# Designing a minibinder for a HicA family toxin

The target is a type II toxin-antitoxin system HicA family toxin from Bacteroidota.

Target sequence: MFKYTKHSLKKIEALLEAQGYKVRYEKGSFQSGYCIVENRKIAVINRFFDTEGRINTLLEILGTIEVDETQFEDPKQLKFYRDLQRMGAPEDSTEEEPTEETAEP

Starting binder, a minibinder of 90 residues: GNNYKKYTPEEMMKGLYDILKNLFKEESPEFLGALVNAYRLIKSEEVQKYFLKAIEEYKKTDDKEKKRKIAKKVEEYLDKKYKEEYLKNQ

Computed backbone of the complex, before any changes:
Amino acid sequence: MFKYTKHSLKKIEALLEAQGYKVRYEKGSFQSGYCIVENRKIAVINRFFDTEGRINTLLEILGTIEVDETQFEDPKQLKFYRDLQRMGAPEDSTEEEPTEETAEP
Amino acid sequence: GNNYKKYTPEEMMKGLYDILKNLFKEESPEFLGALVNAYRLIKSEEVQKYFLKAIEEYKKTDDKEKKRKIAKKVEEYLDKKYKEEYLKNQ
Repeated sequence: MFKYTKHSLKKIEALLEAQGYKVRYEKGSFQSGYCIVENRKIAVINRFFDTEGRINTLLEILGTIEVDETQFEDPKQLKFYRDLQRMGAPEDSTEEEPTEETAEP
Repeated sequence: GNNYKKYTPEEMMKGLYDILKNLFKEESPEFLGALVNAYRLIKSEEVQKYFLKAIEEYKKTDDKEKKRKIAKKVEEYLDKKYKEEYLKNQ
């Protein structure tokens, strides 16, 4: 189960760093986000966000960029990334069996 | 026909990077914040027209003071757009 901890934050930062992003925590008049300019990939997050806010912002950026899974060199890191993707999927699947009491050709 | 010059988003960001260096120290919070704000806004046709005009004015001059004035106008535009978006999302 994913938990909003400083350990999780560091693992998510590492995912972005593996994609070539420099992660910066800054104050200022900007909406947290990223940019690609001069062949540089930069993610800039509001310094005053707590751990949960930082995690949520980084996850949003991660879901927006084009991720190359081959750049996740550690199999545990790749598994973590794929687990994060699964977290966004519907949790329940409902199986319904067709009832054929009245539908006959 | 076509005498309209069109920049790719990458070319516009390069131009804005060069402009904003005249106002902010590279890697400063102000510089990075301005770049992130510009990158988010670049999809807007209105914003693209403004950025294009600023970049072309910048290219026409070697005068350090004119370059700085262009950078200041771009920063003020970005700040205005950020504040408009912030108020809209309140």

All structures and binding effects described here are computed predictions, not measurements.

## Helices 1 and 2

Does M13I/K14F weaken or strengthen binding to the target? In helix 1 of the starting binder, our first incumbent, M13 rests against target V37 and K14 forms a salt bridge with target E38.

It sharply weakens predicted binding. I13 has no lasting contact, F14 only grazes target E38, and binder E26 now lies near that same negative charge. Trading a salt bridge for repulsion probably hurts, though the shorter side chain at 13 may share the blame.

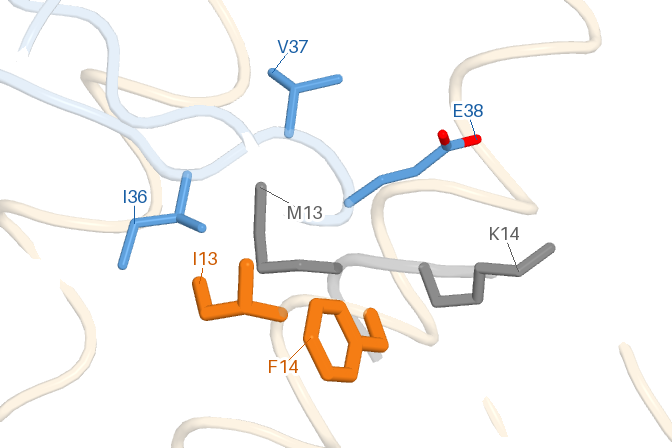
K14F and M13I beside target I36, V37 and E38, with old side chains in gray, new ones in orange and target residues in blue. These views use one predicted model apiece and draw its polar contacts as dashes; the text counts only contacts that most of the models share.

Briefly, what does A34L do to binding? Binder A34, in helix 2, has no steady contact with the target.

It has essentially no predicted effect, and the incumbent stays. L34 does not engage the target either, so the extra hydrophobic bulk apparently has nothing to bury itself against.

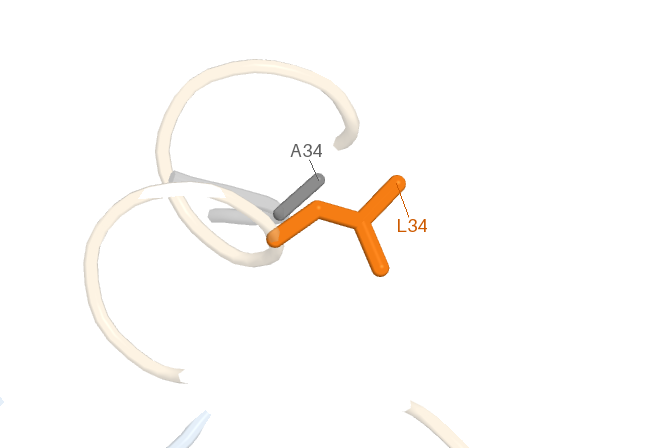
A34L, with no target residue near enough to be drawn.

Is there any binding benefit from N37M/Y39F? In helix 2, binder N37 touches target F30 and hydrogen-bonds to the backbone of target Q31, while binder Y39 lies across target Y34, C35 and I36.

None; the pair is a predicted liability. F39 keeps the tyrosine's partners, but M37 loses the asparagine's. The lost hydrogen bond is a possible cause, although its effect cannot be separated from that of removing the tyrosine hydroxyl.

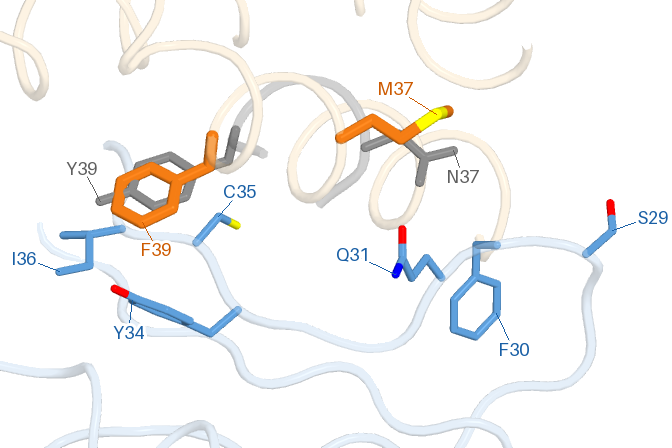
Y39F and N37M with target F30, Q31, Y34, C35 and I36.

Does L32W/Y39I/R40Y make this a better binder? All sit in helix 2, where L32 meets target R24 and I42, Y39 covers target Y34 through I36, and binder R40 leans on target Q31.

No, it is predicted to be a far worse one. The model cannot place it on the target with confidence, so there are no new contacts to read. Reshaping so much of the helix's binding face may simply spoil the fit.

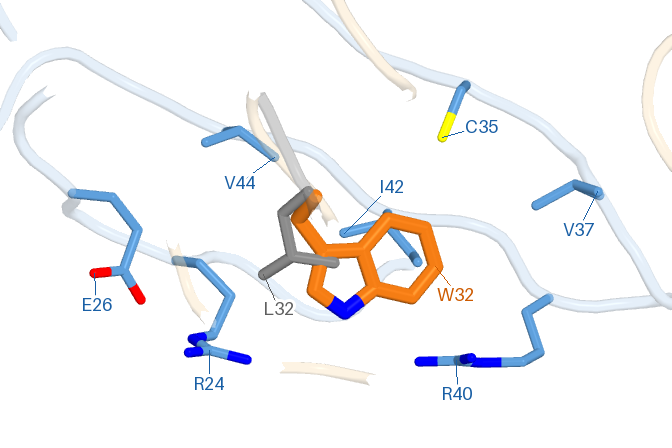
L32W, with the variant laid onto the earlier design's pose, among target R24, E26, I42 and V44.

Is the Y39E design a stronger binder than the incumbent? This time the binder's tyrosine over target Y34, C35 and I36 is the only residue changed.

No, it is predicted to be much weaker. E39 reaches only target C35, and binder M13 slips off target V37. Binder L35 gains a contact with target C35 and binder R40 a hydrogen bond to target Q31, without making up the loss. A carboxylate probably suits this uncharged stretch of strand poorly, since it is costly to strip of water and has no positive partner there.

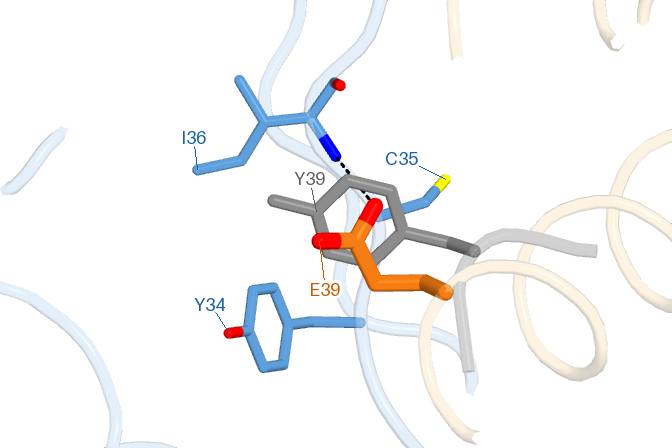
Y39E against target Y34, C35 and I36.

With M13K/Y39D/E85V, does the binder become less sticky toward the target? Its M13 touches target V37, its Y39 spans target Y34 through I36, and its E85, in helix 4, makes no steady contact.

Yes, far less sticky by prediction, and no reliable bound arrangement emerges. Another acid at 39 echoes Y39E, and lysine is an unlikely partner for a valine, but no single mutation can be held responsible.

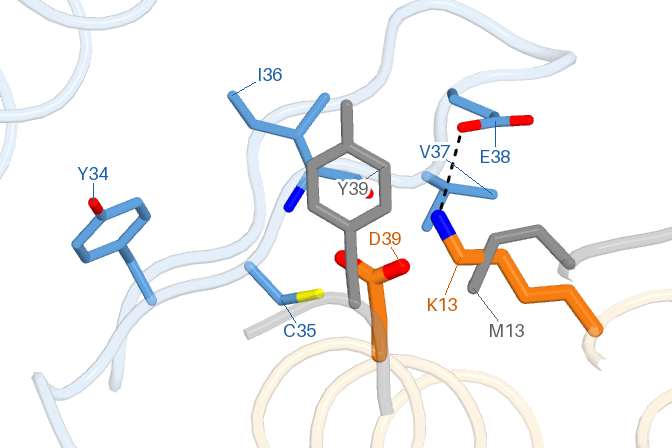
Y39D and M13K near target Y34, C35, I36, V37 and E38.

## Helix 2 and helix 4

Does L32M/N37A/Y82F weaken or strengthen binding? Binder L32 sits against target R24 and I42, while N37 and helix 4's Y82 both contact the target's loop at F30 and Q31.

It greatly weakens modelled binding. M32 shifts to target I42 and V44, A37 has no steady partner, and F82 retains only target Q31. The binder's hold on the loop thins as position 32 leaves target R24, and either change could matter.

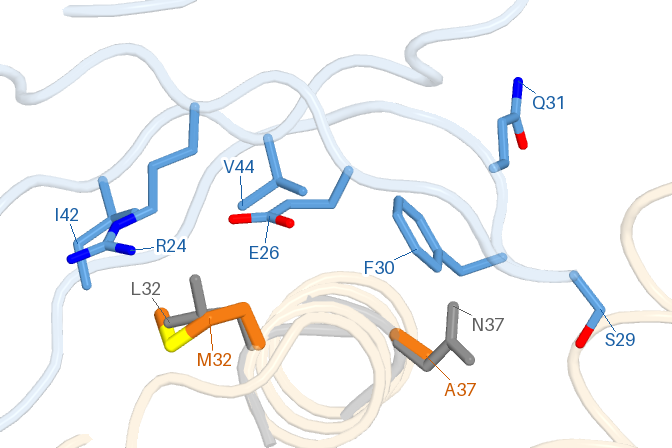
L32M and N37A with target R24, F30, Q31, I42 and V44.

In short, how does L32F alone affect binding? The binder's leucine nestles between target R24 and I42.

It impairs predicted binding. F32 keeps those neighbours and adds target V44, so the contacts do not explain the decline. Perhaps leucine's shape fits this site better than a rigid ring does. Touching more of the target is not necessarily a gain.

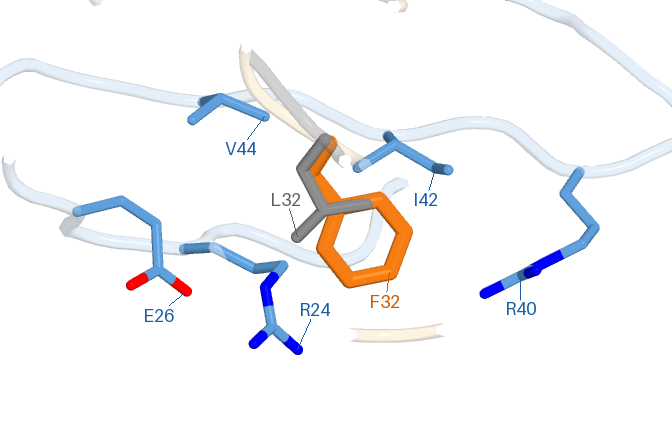
L32F among target R24, E26, R40, I42 and V44.

Does any binding benefit come from F31L/Y39Q/Y82E? Binder F31, in helix 2, has no steady target contact, Y39 lies over target Y34 through I36, and Y82 rests on target F30 and Q31.

Yes, a predicted benefit, and this design becomes the incumbent. Q39 still touches target Y34 and C35 and now hydrogen-bonds to the backbone of target I36. E82 hydrogen-bonds to the backbone of target Q31, and binder L35 settles against target C35 and V37, while L31 stays off the interface. Glutamine is close to glutamate in shape, but its neutral amide can both donate and accept hydrogen bonds, which may suit an exposed strand edge. The credit nevertheless belongs to the set.

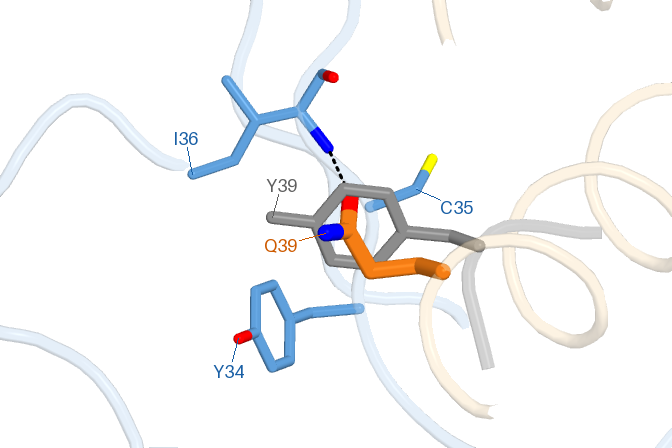
Y39Q beside target Y34, C35 and I36.

Does N37A make this new incumbent a better binder? In this background, binder N37 no longer has a steady contact with the target.

Yes, it is predicted to, and the mutation is carried forward. A37 makes no steady contact either, so the contacts offer no explanation. Alanine favors a helix more than asparagine does and may steady helix 2. The same mutation was part of the much weaker L32M/N37A/Y82F design, but there it had company and replaced an asparagine that still gripped the target's loop.

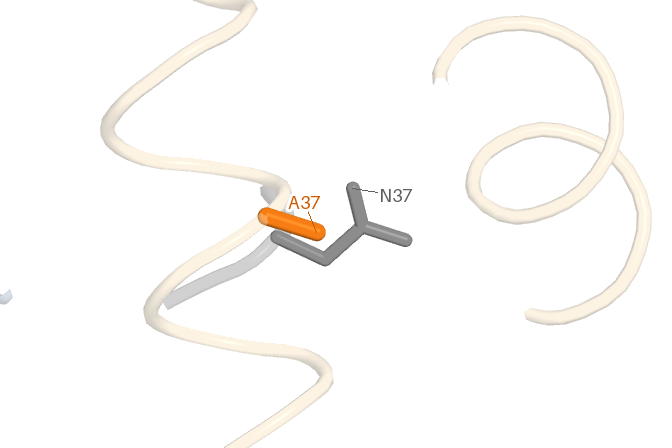
N37A, with no target residue close enough to appear.

## The arginines and their neighbours

Is the Y17R/E27D/R40A design a stronger binder than the incumbent? Binder Y17, in helix 1, touches target V37, and the binder's loop residue E27 forms salt bridges with target R24 and R40, plus a backbone hydrogen bond to R24. The binder's own R40 lies against target Q31 and hydrogen-bonds to the backbone of target S32.

No, it is computed to be far weaker, with no trustworthy docking position. Aspartate keeps the charge at 27 but may be too short for the target's arginines, and alanine cannot make the side-chain hydrogen bond at 40. Any of the mutations could contribute.

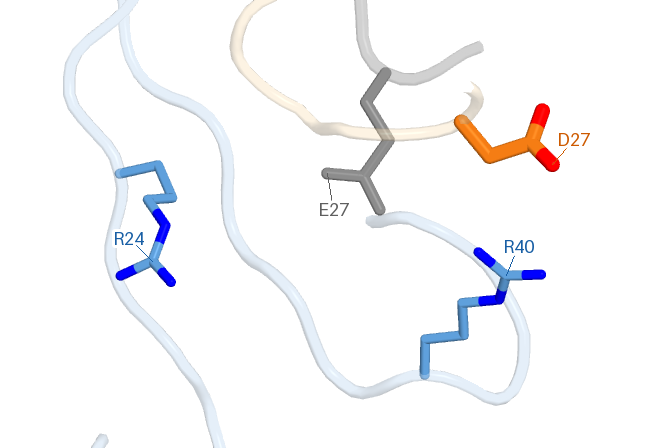
E27D with target R24 and R40.

Does Q39H/R40E leave the binder less sticky toward the target? Binder Q39 touches target Y34 and C35 and bonds to the I36 backbone, while binder R40 holds the target's loop at Q31 and S32.

Yes, it is expected to be much less sticky, and the model finds no convincing placement. Glutamate cannot donate hydrogen bonds to backbone carbonyls as arginine can, and histidine may not reproduce glutamine's geometry. Their effects are not separated here.

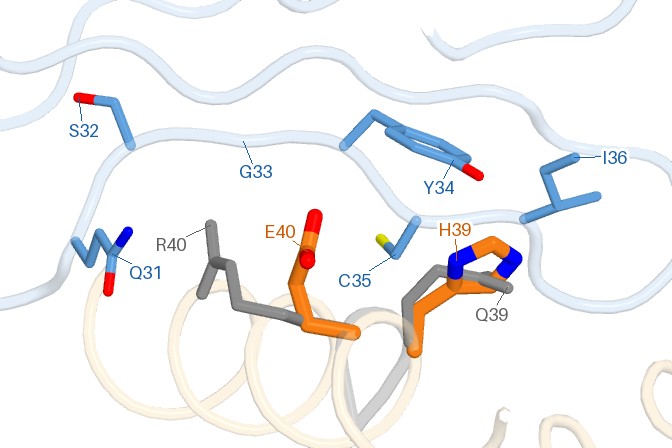
Q39H and R40E, with the variant laid onto the earlier design's pose, along target Q31 through I36.

Does P29A/R40G weaken or strengthen binding? Binder P29, near the start of helix 2, touches target E26, and binder R40 engages target Q31 and S32.

It severely weakens predicted binding, leaving the complex's arrangement uncertain. Glycine removes the side chain that reached the loop and tends to loosen a helix, while the proline may have helped to shape the helix's first turn. Either loss could be costly.

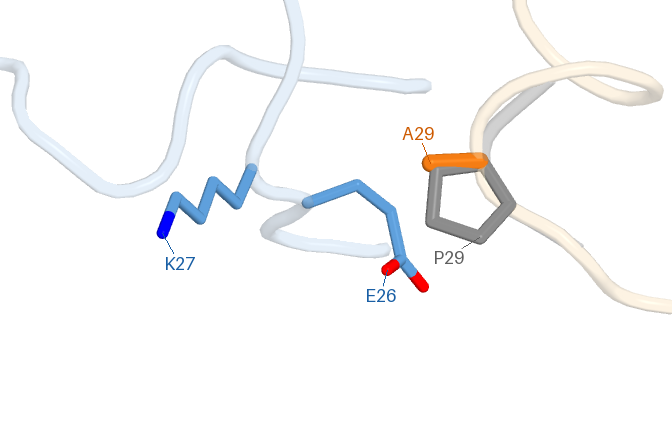
P29A, with the variant laid onto the earlier design's pose, next to target E26 and K27.

Briefly, what does M13F/Y17F do to binding? Both of these helix 1 residues rest against target V37.

It badly impairs modelled binding. F17 contacts target V37 and E38, but F13 only brushes target I36 and V37, and binder L35 loses its hold on V37. A stiff ring may fit this cluster less well than flexible methionine, though the missing hydroxyl at 17 could also count.

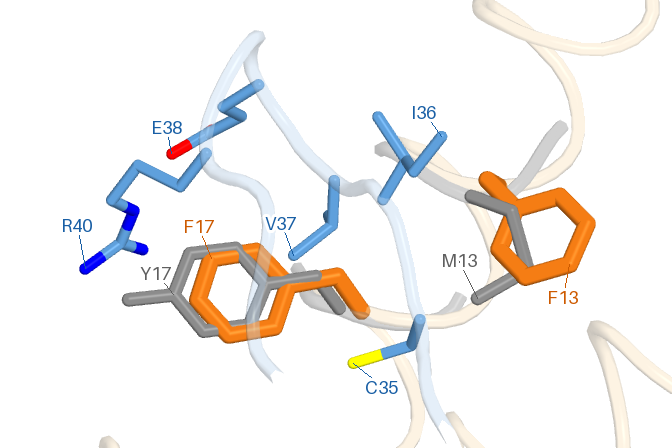
Y17F and M13F around target I36, V37, E38 and R40.

## Around the end of helix 2

Is there a binding benefit from L41F/E85K? Neither binder L41, in helix 2, nor E85, in helix 4, has a steady target contact.

Yes, one is predicted, and this design takes over as the incumbent. The new side chains also stay clear of the target. Binder E82 gains close contact with target Q31, while binder R40 gives up its own but hydrogen-bonds to the backbone of target Q31 and S32. The effect is probably indirect, perhaps through how the binder's helices sit together, and neither mutation is tested alone.

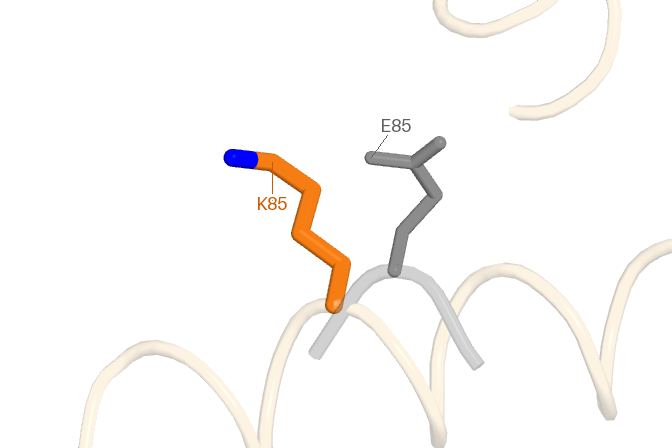
E85K, with no target residue within drawing range.

Does E27Q/Q39Y/R40L make a better binder? Binder E27 pairs with target R24 and R40, Q39 sits on target Y34 and C35 and bonds to the I36 backbone, and binder R40 bonds to the backbone of target Q31 and S32.

No, a much worse one in the prediction. Q27 hydrogen-bonds to target R24 but cannot form salt bridges, Y39 covers the strand without the backbone bond, and L40 has no lasting partner. Binder L35 and E82 also lose close contacts. Polar anchors vanish across the interface, which probably accounts for the size of the drop.

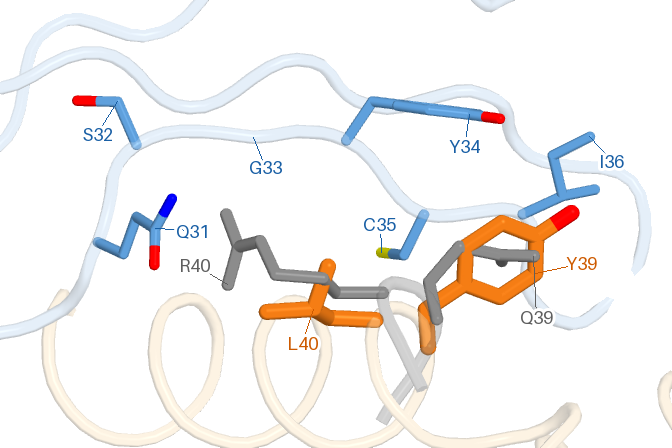
Q39Y and R40L along target Q31, S32, G33, Y34, C35 and I36.

Is the Q39A design a stronger binder than the incumbent? Only the binder's glutamine changes, the residue that touches target Y34 and C35 and bonds to the backbone of I36.

No, it is predicted to be weaker. A39 reaches only target C35, the backbone bond disappears, and binder L35 loses target C35. A new hydrogen bond from binder Y17 to target R40 does not compensate. The glutamine side chain does seem to contribute, though this mutation removes both its bulk and its amide.

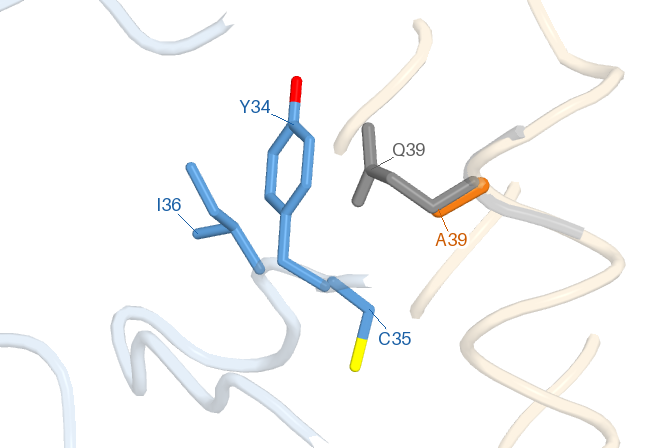
Q39A opposite target Y34, C35 and I36.

With Q39F, does the binder become less sticky? The residue replaced is again the glutamine lying on target Y34 and C35 and bonded to the I36 backbone.

Yes, less sticky according to the model. F39 covers target Y34, C35 and I36 but cannot make the hydrogen bond, and binder L35 parts from target C35 and V37. Taken with Q39A, this suggests that bulk alone is not enough: glutamine appears to bond to the strand while leaving room for L35.

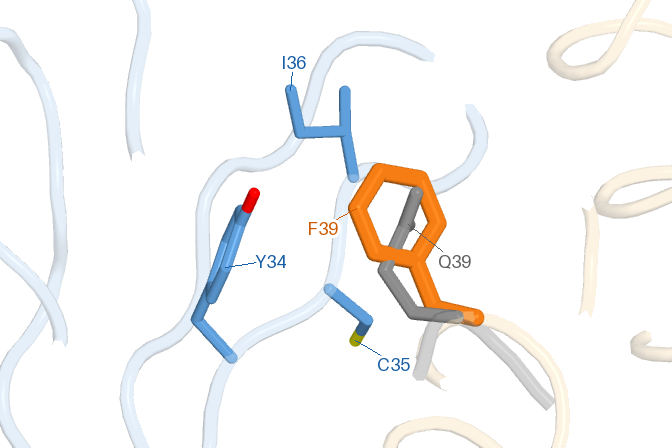
Q39F over target Y34, C35 and I36.

## The whole interface

The best design overall carries F31L/N37A/Y39Q/L41F/Y82E/E85K. It is predicted to bind far better than the starting binder, and its interface is modelled with confidence.

Final sequence: GNNYKKYTPEEMMKGLYDILKNLFKEESPELLGALVAAQRFIKSEEVQKYFLKAIEEYKKTDDKEKKRKIAKKVEEYLDKKEKEKYLKNQ

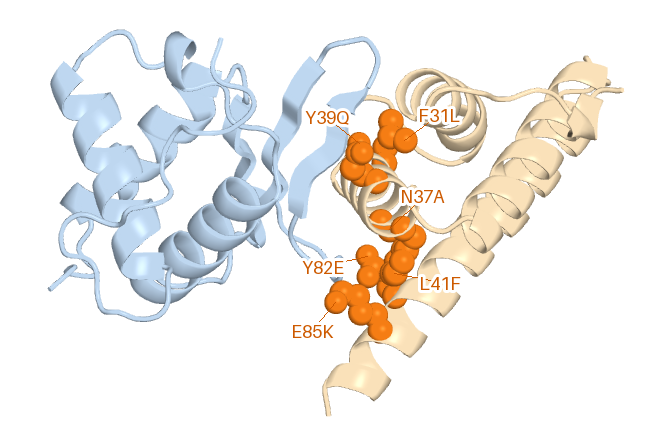
The final complex, with the target in pale blue, the binder in pale orange and side chains that differ from the start as orange spheres.

What does this target want from a binder? The predictions favor a helix laid along its strands, with moderately sized hydrophobic side chains: binder L32 against target E26 and V44, L35 against target C35 and V37, and V36 against target G33 through C35 and V44. At binder position 39 they favor glutamine, whose neutral amide bonds to the backbone of target I36. Alanine and phenylalanine each do worse there, and glutamate does far worse than the original tyrosine.

Around that core, the favored design has binder E27 pairing with target R24 and R40, K14 pairing with target E38, M13 and Y17 covering target V37, and P29 touching target E26. Binder R40 bonds to the backbone of target Q31 and S32, with E82 alongside Q31. Every design that replaces binder M13, K14, Y17, E27 or R40 is predicted to bind far worse, though always with other mutations present, so their individual worth remains an inference.

The predictions argue against an acid at 39, an aromatic ring at 32, and giving up salt bridges or backbone hydrogen bonds for hydrophobic bulk. They also favor attention to residues that do not touch the target, since N37A and L41F/E85K improve modelled binding without contacts of their own.